Fitting a helical minibinder to a bacterial nucleotidyltransferase domain

A surface crowded with carboxylates is awkward to bind. Water surrounds these groups comfortably, and a protein that covers them has to offer something in return. The site considered here, on a bacterial polymerase beta nucleotidyltransferase domain-containing protein, sets an acidic helix beside loops that mix polar and greasy side chains, so one small binder has to suit both kinds of chemistry.

The target sequence, which may be a single domain of the protein, is: MGINSVYDGGKEENYNMNIMPVSELIDKVEEICKANGVKRLDLFGSFATGTATDTSDIDFVVYGCEDILELEEALEEIPTLRKIDIFDYENIHNEFLLEDIKKYGKQIY

The starting design, a three-helix minibinder of 87 residues, is: PSEEERRIERRIDELVEEIDELLKKVAKALEEFAKRPGGKEVEEIYEQAKEDAEKAKEYRNSDIRRALQELVHIRNVLRILLKAMQQ

Predicted starting complex, target first:
């Protein structure tokens, strides 16, 4: 039984790897973002469009983040094998990405 | 270089040192763990993390923020693998 089987959304356990359900991961990201002064948080990418798989990165857009480095360091505390991608809205200059965020993003708060 | 770039460079140095140490610990644990059911999958994740760490070190010269982000992820993967193998 490989490590990939323990990534499957909390349906498998007892390998000394606690697989965090995606809903719990999102809740923890929200808590940390609020604690770091982030004014708004969106879910983006495959999780916002419902096309995510067991190996998909989880993408977030943060708004009003004063210190992105502190936020990213705080997010290190989350014990997940899933890659967390943070898009700092005020530092995005790609107009196509901004339009995609507006069109496909799902506001968490 | 800006103060922000100096902060990132310092953080990357810390992560690289930690990752190098974690790679050694994970490789040692894999000497026995790779023989167990599921051990080959852990070994594959380790090898990918090792490769990704080298790539992230190369990005450092051209995209320091991307390098930082990748190294944080790699460090977390290695920590989780090591914890899983220490049962």
């Amino acid at each position: 039984m490989g490590i990939n089987s323990v990534y499957d959304g909390g349906k498998e356990e007892n390998y000394n790897m606690n697989i965090m359900p995606v809903s719990e991961l999102i809740d923890k990201v929200e808590e940390i973002c609020k604690a770091n002064g982030v004014k708004r948080l969106d879910l983006f990418g495959s999780f916002a469009t419902g096309t995510a798989t067991d190996t998909s990165d989880i993408d977030f857009v943060v708004y009003g983040c004063e210190d992105i480095l502190e936020l990213e360091e705080a997010l290190e505390e989350i014990p997940t094998l899933r890659k967390i991608d943070i898009f700092d809205y005020e530092n995005i200059h790609n107009e196509f990405l901004l339009e995609d965020i507006k069109k496909y993003g799902k506001q968490i708060y | 270089p800006s103060e922000e770039e100096r902060r990132i460079e310092r953080r990357i140095d810390e992560l690289v040192e930690e990752i190098d140490e974690l790679l050694k610990k994970v490789a040692k644990a894999l000497e026995e763990f790779a023989k167990r059911p599921g051990g080959k999958e852990v070994e594959e994740i380790y090898e990918q993390a090792k490769e990704d760490a080298e790539k992230a070190k190369e990005y450092r010269n051209s995209d320091i923020r991307r390098a930082l982000q990748e190294l944080v992820h790699i460090r977390n993967v290695l920590r989780i693998l090591l914890k899983a193998m220490q049962q």

All structures and effects described here are a model's predictions, with no experimental test behind them.

At the outset, the binder's first helix lies against the target's acidic helix, while its third runs from target Glu76 along the loop containing Leu81 and Lys83. Each new design makes one substitution in the best design so far.

Changing lysine 50 to valine, in the second helix, leaves predicted affinity about the same. Neither side chain keeps in contact with the target. Elsewhere, binder Arg66 comes near the similarly charged target Lys83, at no evident cost. The starting design stays in place.

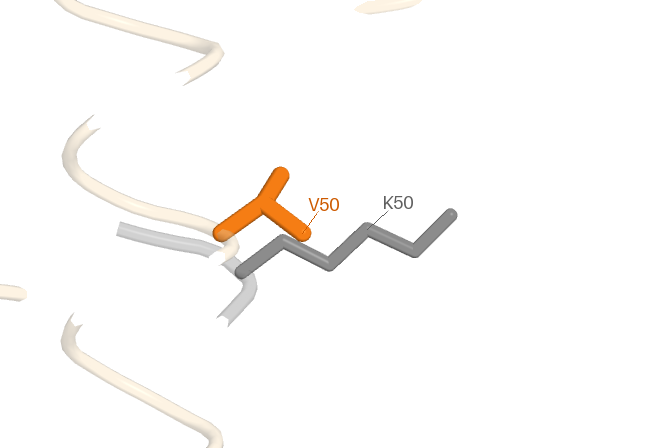
Lysine 50 to valine, with the old side chain gray and the new one orange; target residues, blue in the close-ups, are too distant to appear here. Each close-up shows one of several predicted models, with close polar atoms joined by dashes; some don't hold up in repeat predictions, and the text doesn't count them.

Proline 37 to lysine is computed to be neutral. The proline, in the loop after the binder's first helix, has no lasting partner, and the lysine only grazes target Glu12 and Tyr15. No salt bridge forms despite the nearby acid, and proline stays.

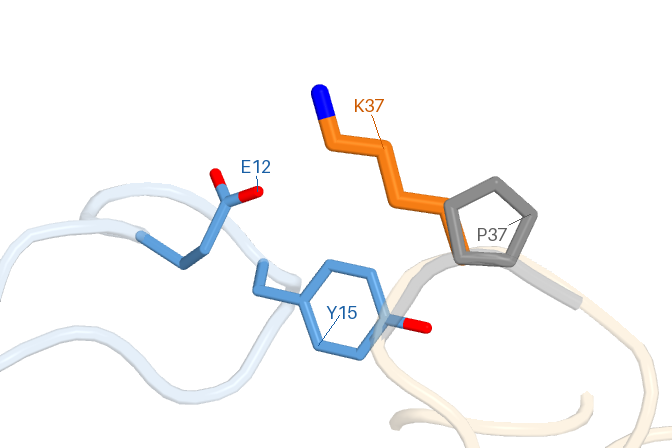
Proline 37 to lysine near target Glu12 and Tyr15, with the old binder laid onto the new pose.

With arginine 7 to phenylalanine, predicted affinity falls. This first-helix arginine forms a salt bridge with target Asp67 and rests against Leu69, using both its charged tip and its hydrocarbon stem. The model cannot place the phenylalanine design reliably, so the missing charge is only a plausible cause. Arginine is retained.

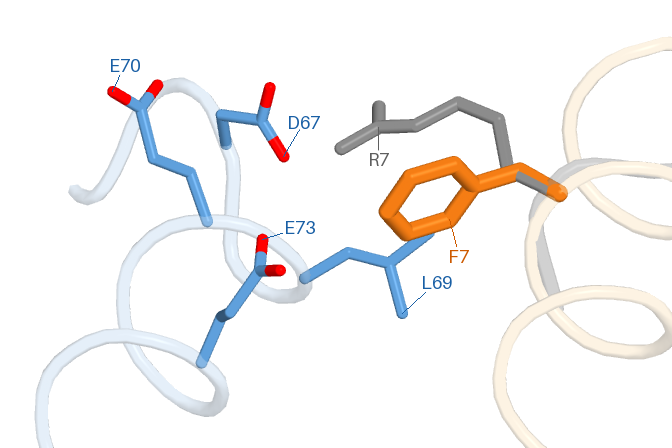
Arginine 7 to phenylalanine, with target Asp67, Leu69, Glu70 and Glu73.

Glycine 38 to threonine makes little predicted difference. Glycine has no stable contact from this loop position, and threonine merely brushes target Asn14, apparently too lightly to matter. The substitution is set aside.

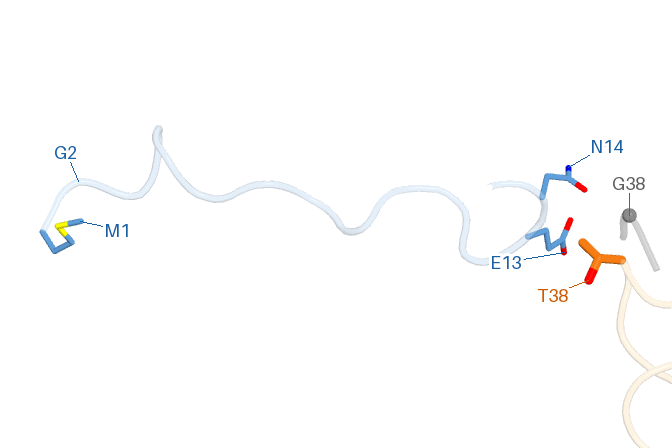
Glycine 38 to threonine, with target Met1, Gly2, Glu13 and Asn14.

Glutamine 69 to lysine, in the third helix, is computed to be favorable. Glutamine only skims target Glu72, Asp85 and Ile86, whereas lysine forms a salt bridge with Asp85, on a target strand. Giving that carboxylate a positive partner probably explains the gain, although the surroundings also shift. Binder Glu4 settles against target Leu69, binder His73 hydrogen bonds to the backbone of target Leu81, and binder Arg75 trades its salt bridge with target Glu76 for a hydrogen bond to that residue's backbone. This becomes the best design so far.

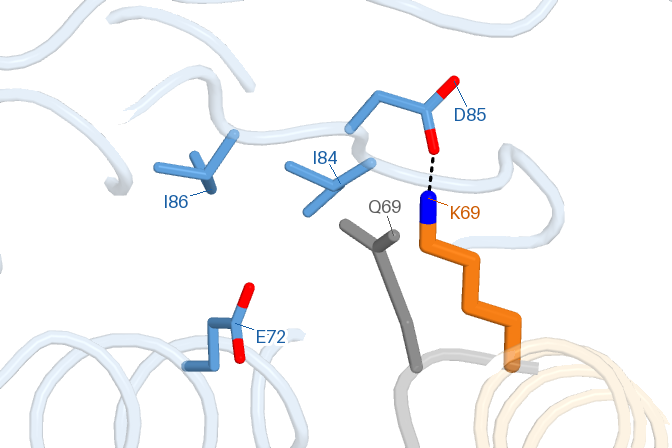
Glutamine 69 to lysine, with target Glu72, Ile84, Asp85 and Ile86.

The predicted effect of glutamate 4 to tyrosine is positive. Both side chains lie against target Leu69 from the beginning of the first helix, and binder Arg11 gains a salt bridge with target Glu73. The ring may suit the leucine, but the benefit could simply come from removing a negative charge beside an acidic helix. Tyr4 is carried forward with Lys69.

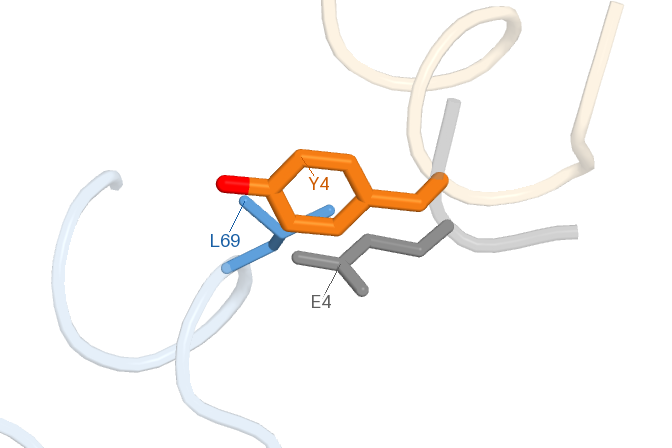
Glutamate 4 to tyrosine beside target Leu69.

Arginine 75 to lysine makes the design less likely to bind, by the model. From the third helix, arginine now pairs with target Glu77 while hydrogen bonding to the backbone of Glu76. Lysine keeps the salt bridge but loses the hydrogen bond, and binder Arg11 loses its own pairing with Glu77. Charge alone seems insufficient here: arginine's broad guanidinium group can span neighboring acceptors more readily than lysine's compact amine. Arg75 stays.

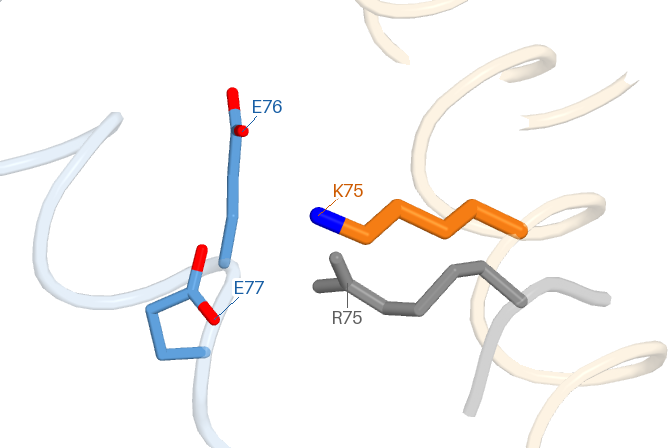
Arginine 75 to lysine, with target Glu76 and Glu77.

On changing leucine 68 to lysine, predicted affinity rises. The leucine, also in the third helix, hardly reaches target Glu76, while lysine forms salt bridges with both Glu72 and Glu76. A flexible positive side chain is a natural match for acids one helical turn apart, which likely accounts for the result. At target Glu73, the salt bridge from binder Arg11 disappears, but so does a close approach by the negatively charged binder Glu14. The best design so far now carries Tyr4, Lys68 and Lys69.

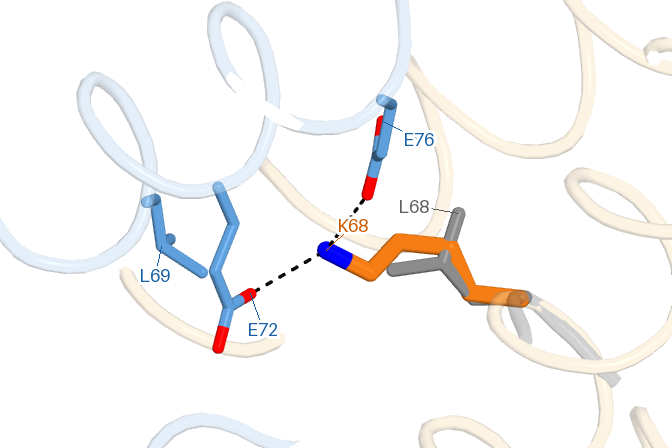
Leucine 68 to lysine, with target Leu69, Glu72 and Glu76.

Arginine 7 to glutamate is computed to be unfavorable. Glutamate still leans on target Leu69, but the salt bridge with Asp67 is gone. New links from binder Arg10 to target Glu73 and from binder Asn76 to the backbone of target Ile78 evidently do not compensate. Together with the phenylalanine result, this suggests that positive charge matters at position 7, which remains arginine.

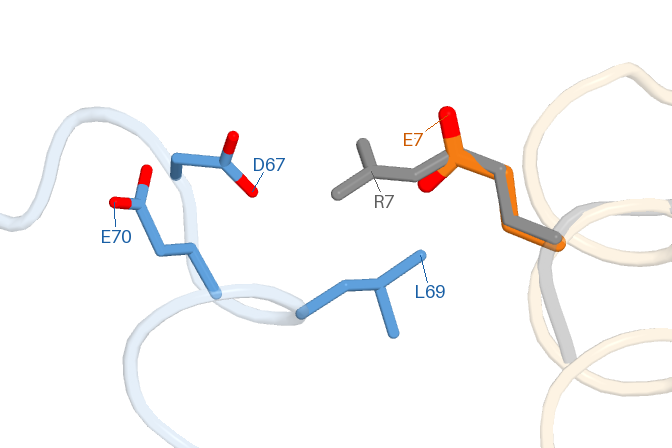
Arginine 7 to glutamate, with target Asp67, Leu69 and Glu70.

After isoleucine 74 to tyrosine, the design is about as likely to bind as before, by the model. Neither residue engages the target steadily from this third-helix position. Some contacts shift elsewhere, including the loss of binder Ile80's packing against target Thr80, with no clear net effect. Isoleucine is kept.

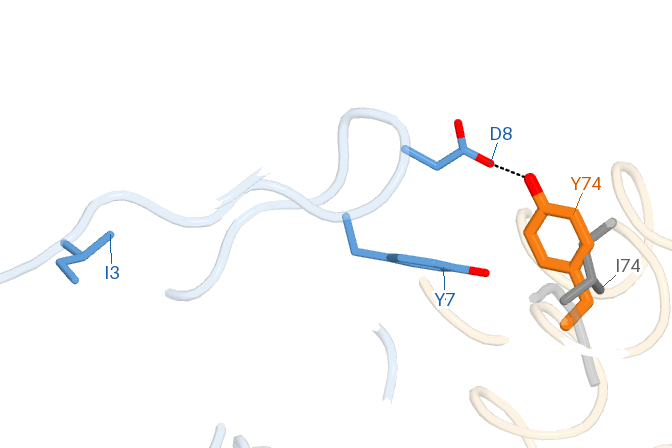
Isoleucine 74 to tyrosine, with target Ile3, Tyr7 and Asp8.

Lysine 69 to valine has a negative predicted effect. In the best design so far, this lysine pairs with target Asp57 as well as Asp85 and lies alongside target Lys83. Valine preserves only the contact with Lys83. That supports the idea that Lys69 earns its place by bringing a charge to the aspartates, and it is retained.

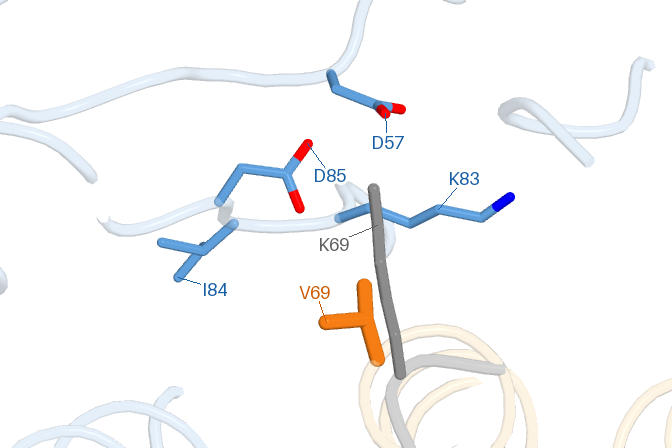
Lysine 69 to valine, with target Asp57, Lys83, Ile84 and Asp85.

For glutamate 41 to isoleucine, in the second helix, predicted affinity holds steady. The glutamate sits near the like charge of target Glu12, while isoleucine nestles against target Tyr15. However, binder Phe33 and Val42 lose their contacts with that tyrosine, and binder Pro37 loses a backbone hydrogen bond to target Asn14. The gains and losses may cancel, and the substitution is not adopted.

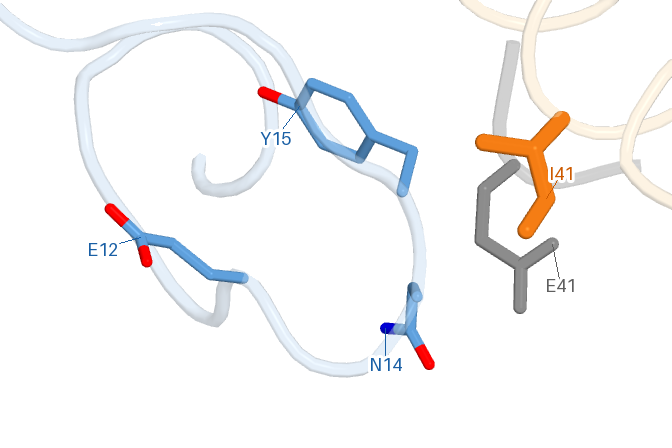
Glutamate 41 to isoleucine, with target Glu12, Asn14 and Tyr15.

Tyrosine 4 to serine has essentially no predicted effect. Tyrosine rests against target Leu69, which serine scarcely reaches. Since the ring appears dispensable, the earlier gain at this position more likely reflects the departure of glutamate than the arrival of an aromatic group. With no advantage to serine, Tyr4 stays.

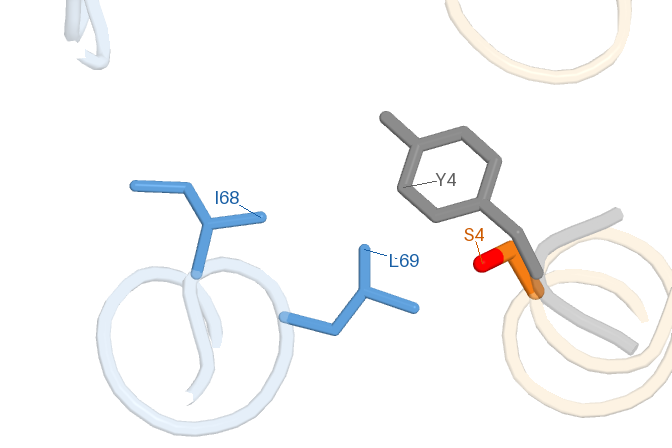
Tyrosine 4 to serine, with target Ile68 and Leu69.

Valine 72 to tyrosine is computed to be neither favorable nor unfavorable. Tyrosine maintains this third-helix position's packing against target Glu76 and adds a hydrogen bond to the backbone of target Ile84. Binder Asn76 also gains hydrogen bonds to the target backbone, while binder Lys69 slips off target Lys83. The new bonds may only repay the cost of displacing water, and valine remains.

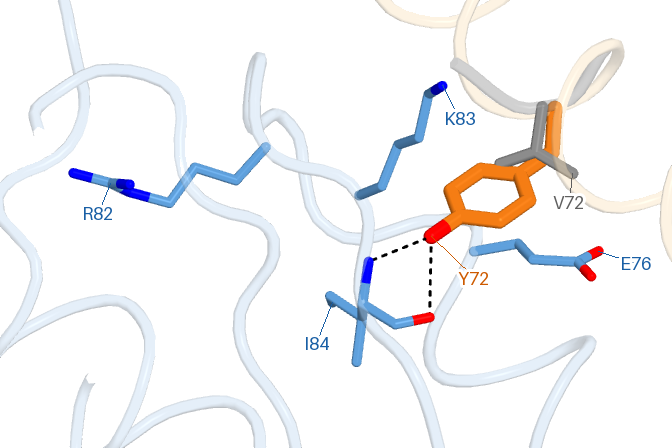
Valine 72 to tyrosine, with target Glu76, Arg82, Lys83 and Ile84.

Proline 37 to alanine leaves predicted affinity roughly where it is. By this stage, the proline touches target Asn14 and makes a backbone hydrogen bond with it, whereas alanine makes only glancing contact. Binder Lys69 also loses target Asp57 and Lys83, and binder His73 loses its bond to target Leu81. The contacts do not explain why these losses cost so little. Proline is kept.

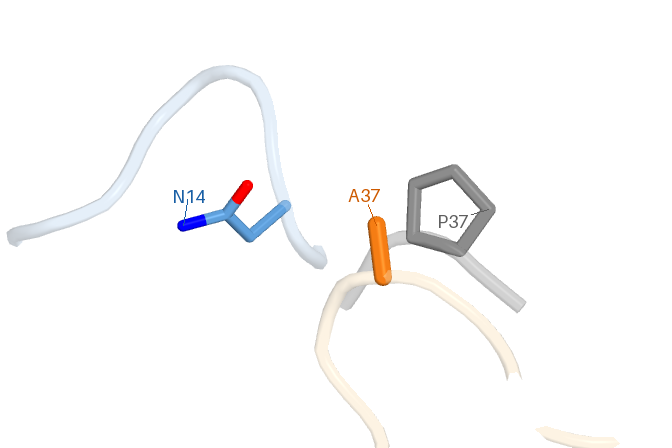
Proline 37 to alanine beside target Asn14.

The predicted effect of proline 37 to serine is neutral. Serine preserves the backbone hydrogen bond to target Asn14 without proline's packing, and binder Glu41 comes to rest against target Glu12. The ring seems to contribute little, and the best design so far is unchanged.

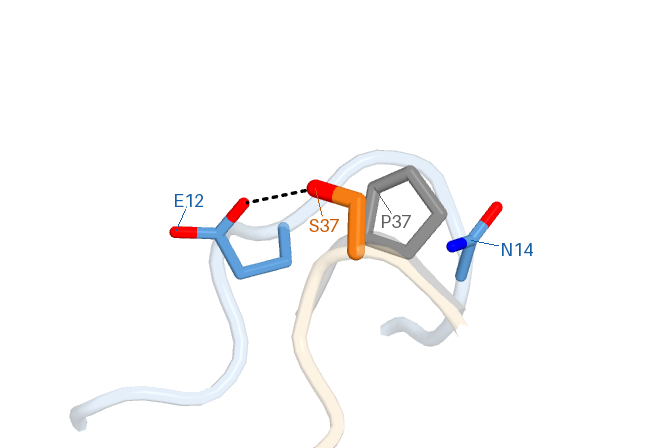
Proline 37 to serine, with target Glu12 and Asn14.

With histidine 73 to tryptophan, the design is less likely to bind, by the model. Histidine hydrogen bonds to the backbone of target Leu81 and lies against Lys83. Tryptophan does both and adds packing with target Tyr7 and Leu81. Farther along the third helix, however, binder Ile80 parts from target Thr80, and binder Ala84 from target Met17. The bulkier ring may improve its own contacts while unseating the end of the helix. His73 stays.

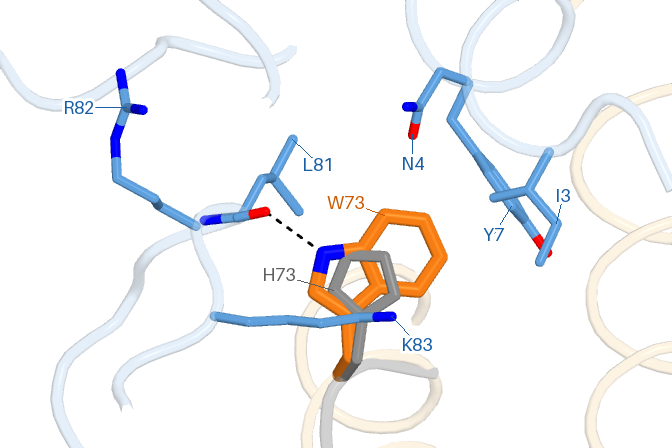
Histidine 73 to tryptophan, with target residues including Tyr7, Leu81 and Lys83.

Arginine 75 to serine is computed to be unfavorable. The short serine holds neither target Glu77 nor the backbone of Glu76. Binder Arg79 also loses its salt bridge with Glu77, binder Pro37 loses its bond to target Asn14, and binder Glu14 moves near the like charge of target Glu73. Read alongside the lysine result, this points to a need for arginine's reach and hydrogen bonding, so arginine is retained.

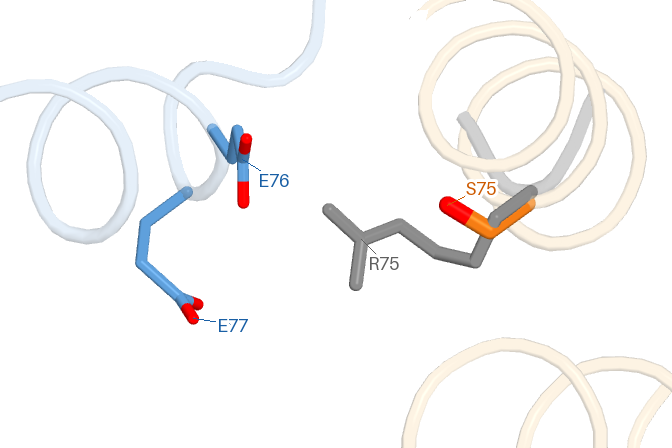
Arginine 75 to serine, with target Glu76 and Glu77.

Proline 37 to asparagine brings no appreciable change in predicted affinity. The backbone hydrogen bond to target Asn14 survives, although the packing against it does not. Like the other substitutions here, this suggests a loop position largely indifferent to its side chain, and proline remains.

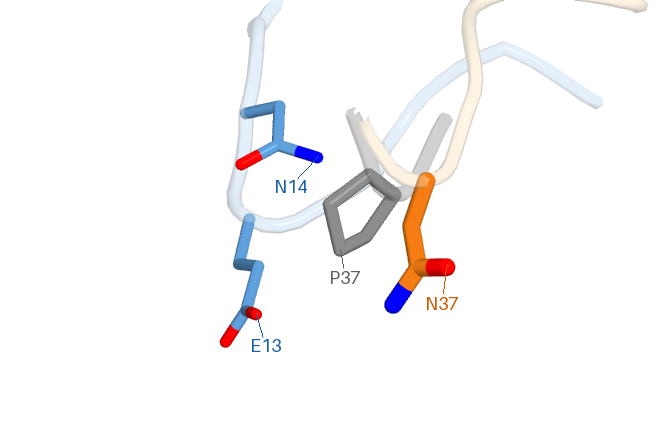
Proline 37 to asparagine, with target Glu13 and Asn14.

The best design overall combines glutamate 4 to tyrosine, leucine 68 to lysine and glutamine 69 to lysine. By the model, it is far more likely to bind than the starting design, and its interface is predicted with confidence.

Its sequence is: PSEYERRIERRIDELVEEIDELLKKVAKALEEFAKRPGGKEVEEIYEQAKEDAEKAKEYRNSDIRRAKKELVHIRNVLRILLKAMQQ

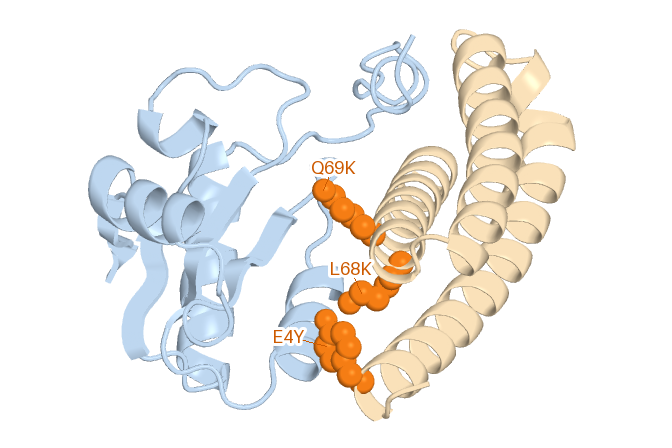
The final complex, with the target pale blue, the binder pale orange, and the substituted Tyr4, Lys68 and Lys69 side chains as orange spheres.

Against this target, the predictions favor long, positive side chains placed within reach of particular carboxylates. On the binder's third helix, that means lysine at 68 for target Glu72 and Glu76, lysine at 69 for target Asp57 and Asp85, and specifically arginine at 75 for target Glu77 and the neighboring backbone. On the first helix, they favor arginine at 7 for target Asp67 and Leu69, and an uncharged residue, large or small, at 4.

Beside these charges, the modelled interface has binder His73 bonding to the backbone of target Leu81, and the nonpolar binder residues Val77, Ile80, Leu81 and Ala84 covering a patch that includes target Tyr7, Tyr15, Met17 and Leu81, although those nonpolar positions are never varied. The substitutions tried at binder positions 37, 38, 41, 50, 72 and 74 make little difference. The predictions argue against glutamate at 4 or 7, removing the charge at 7, 69 or 75, treating lysine as equivalent to arginine at 75, and enlarging His73 to tryptophan, even though the larger ring touches more of the target.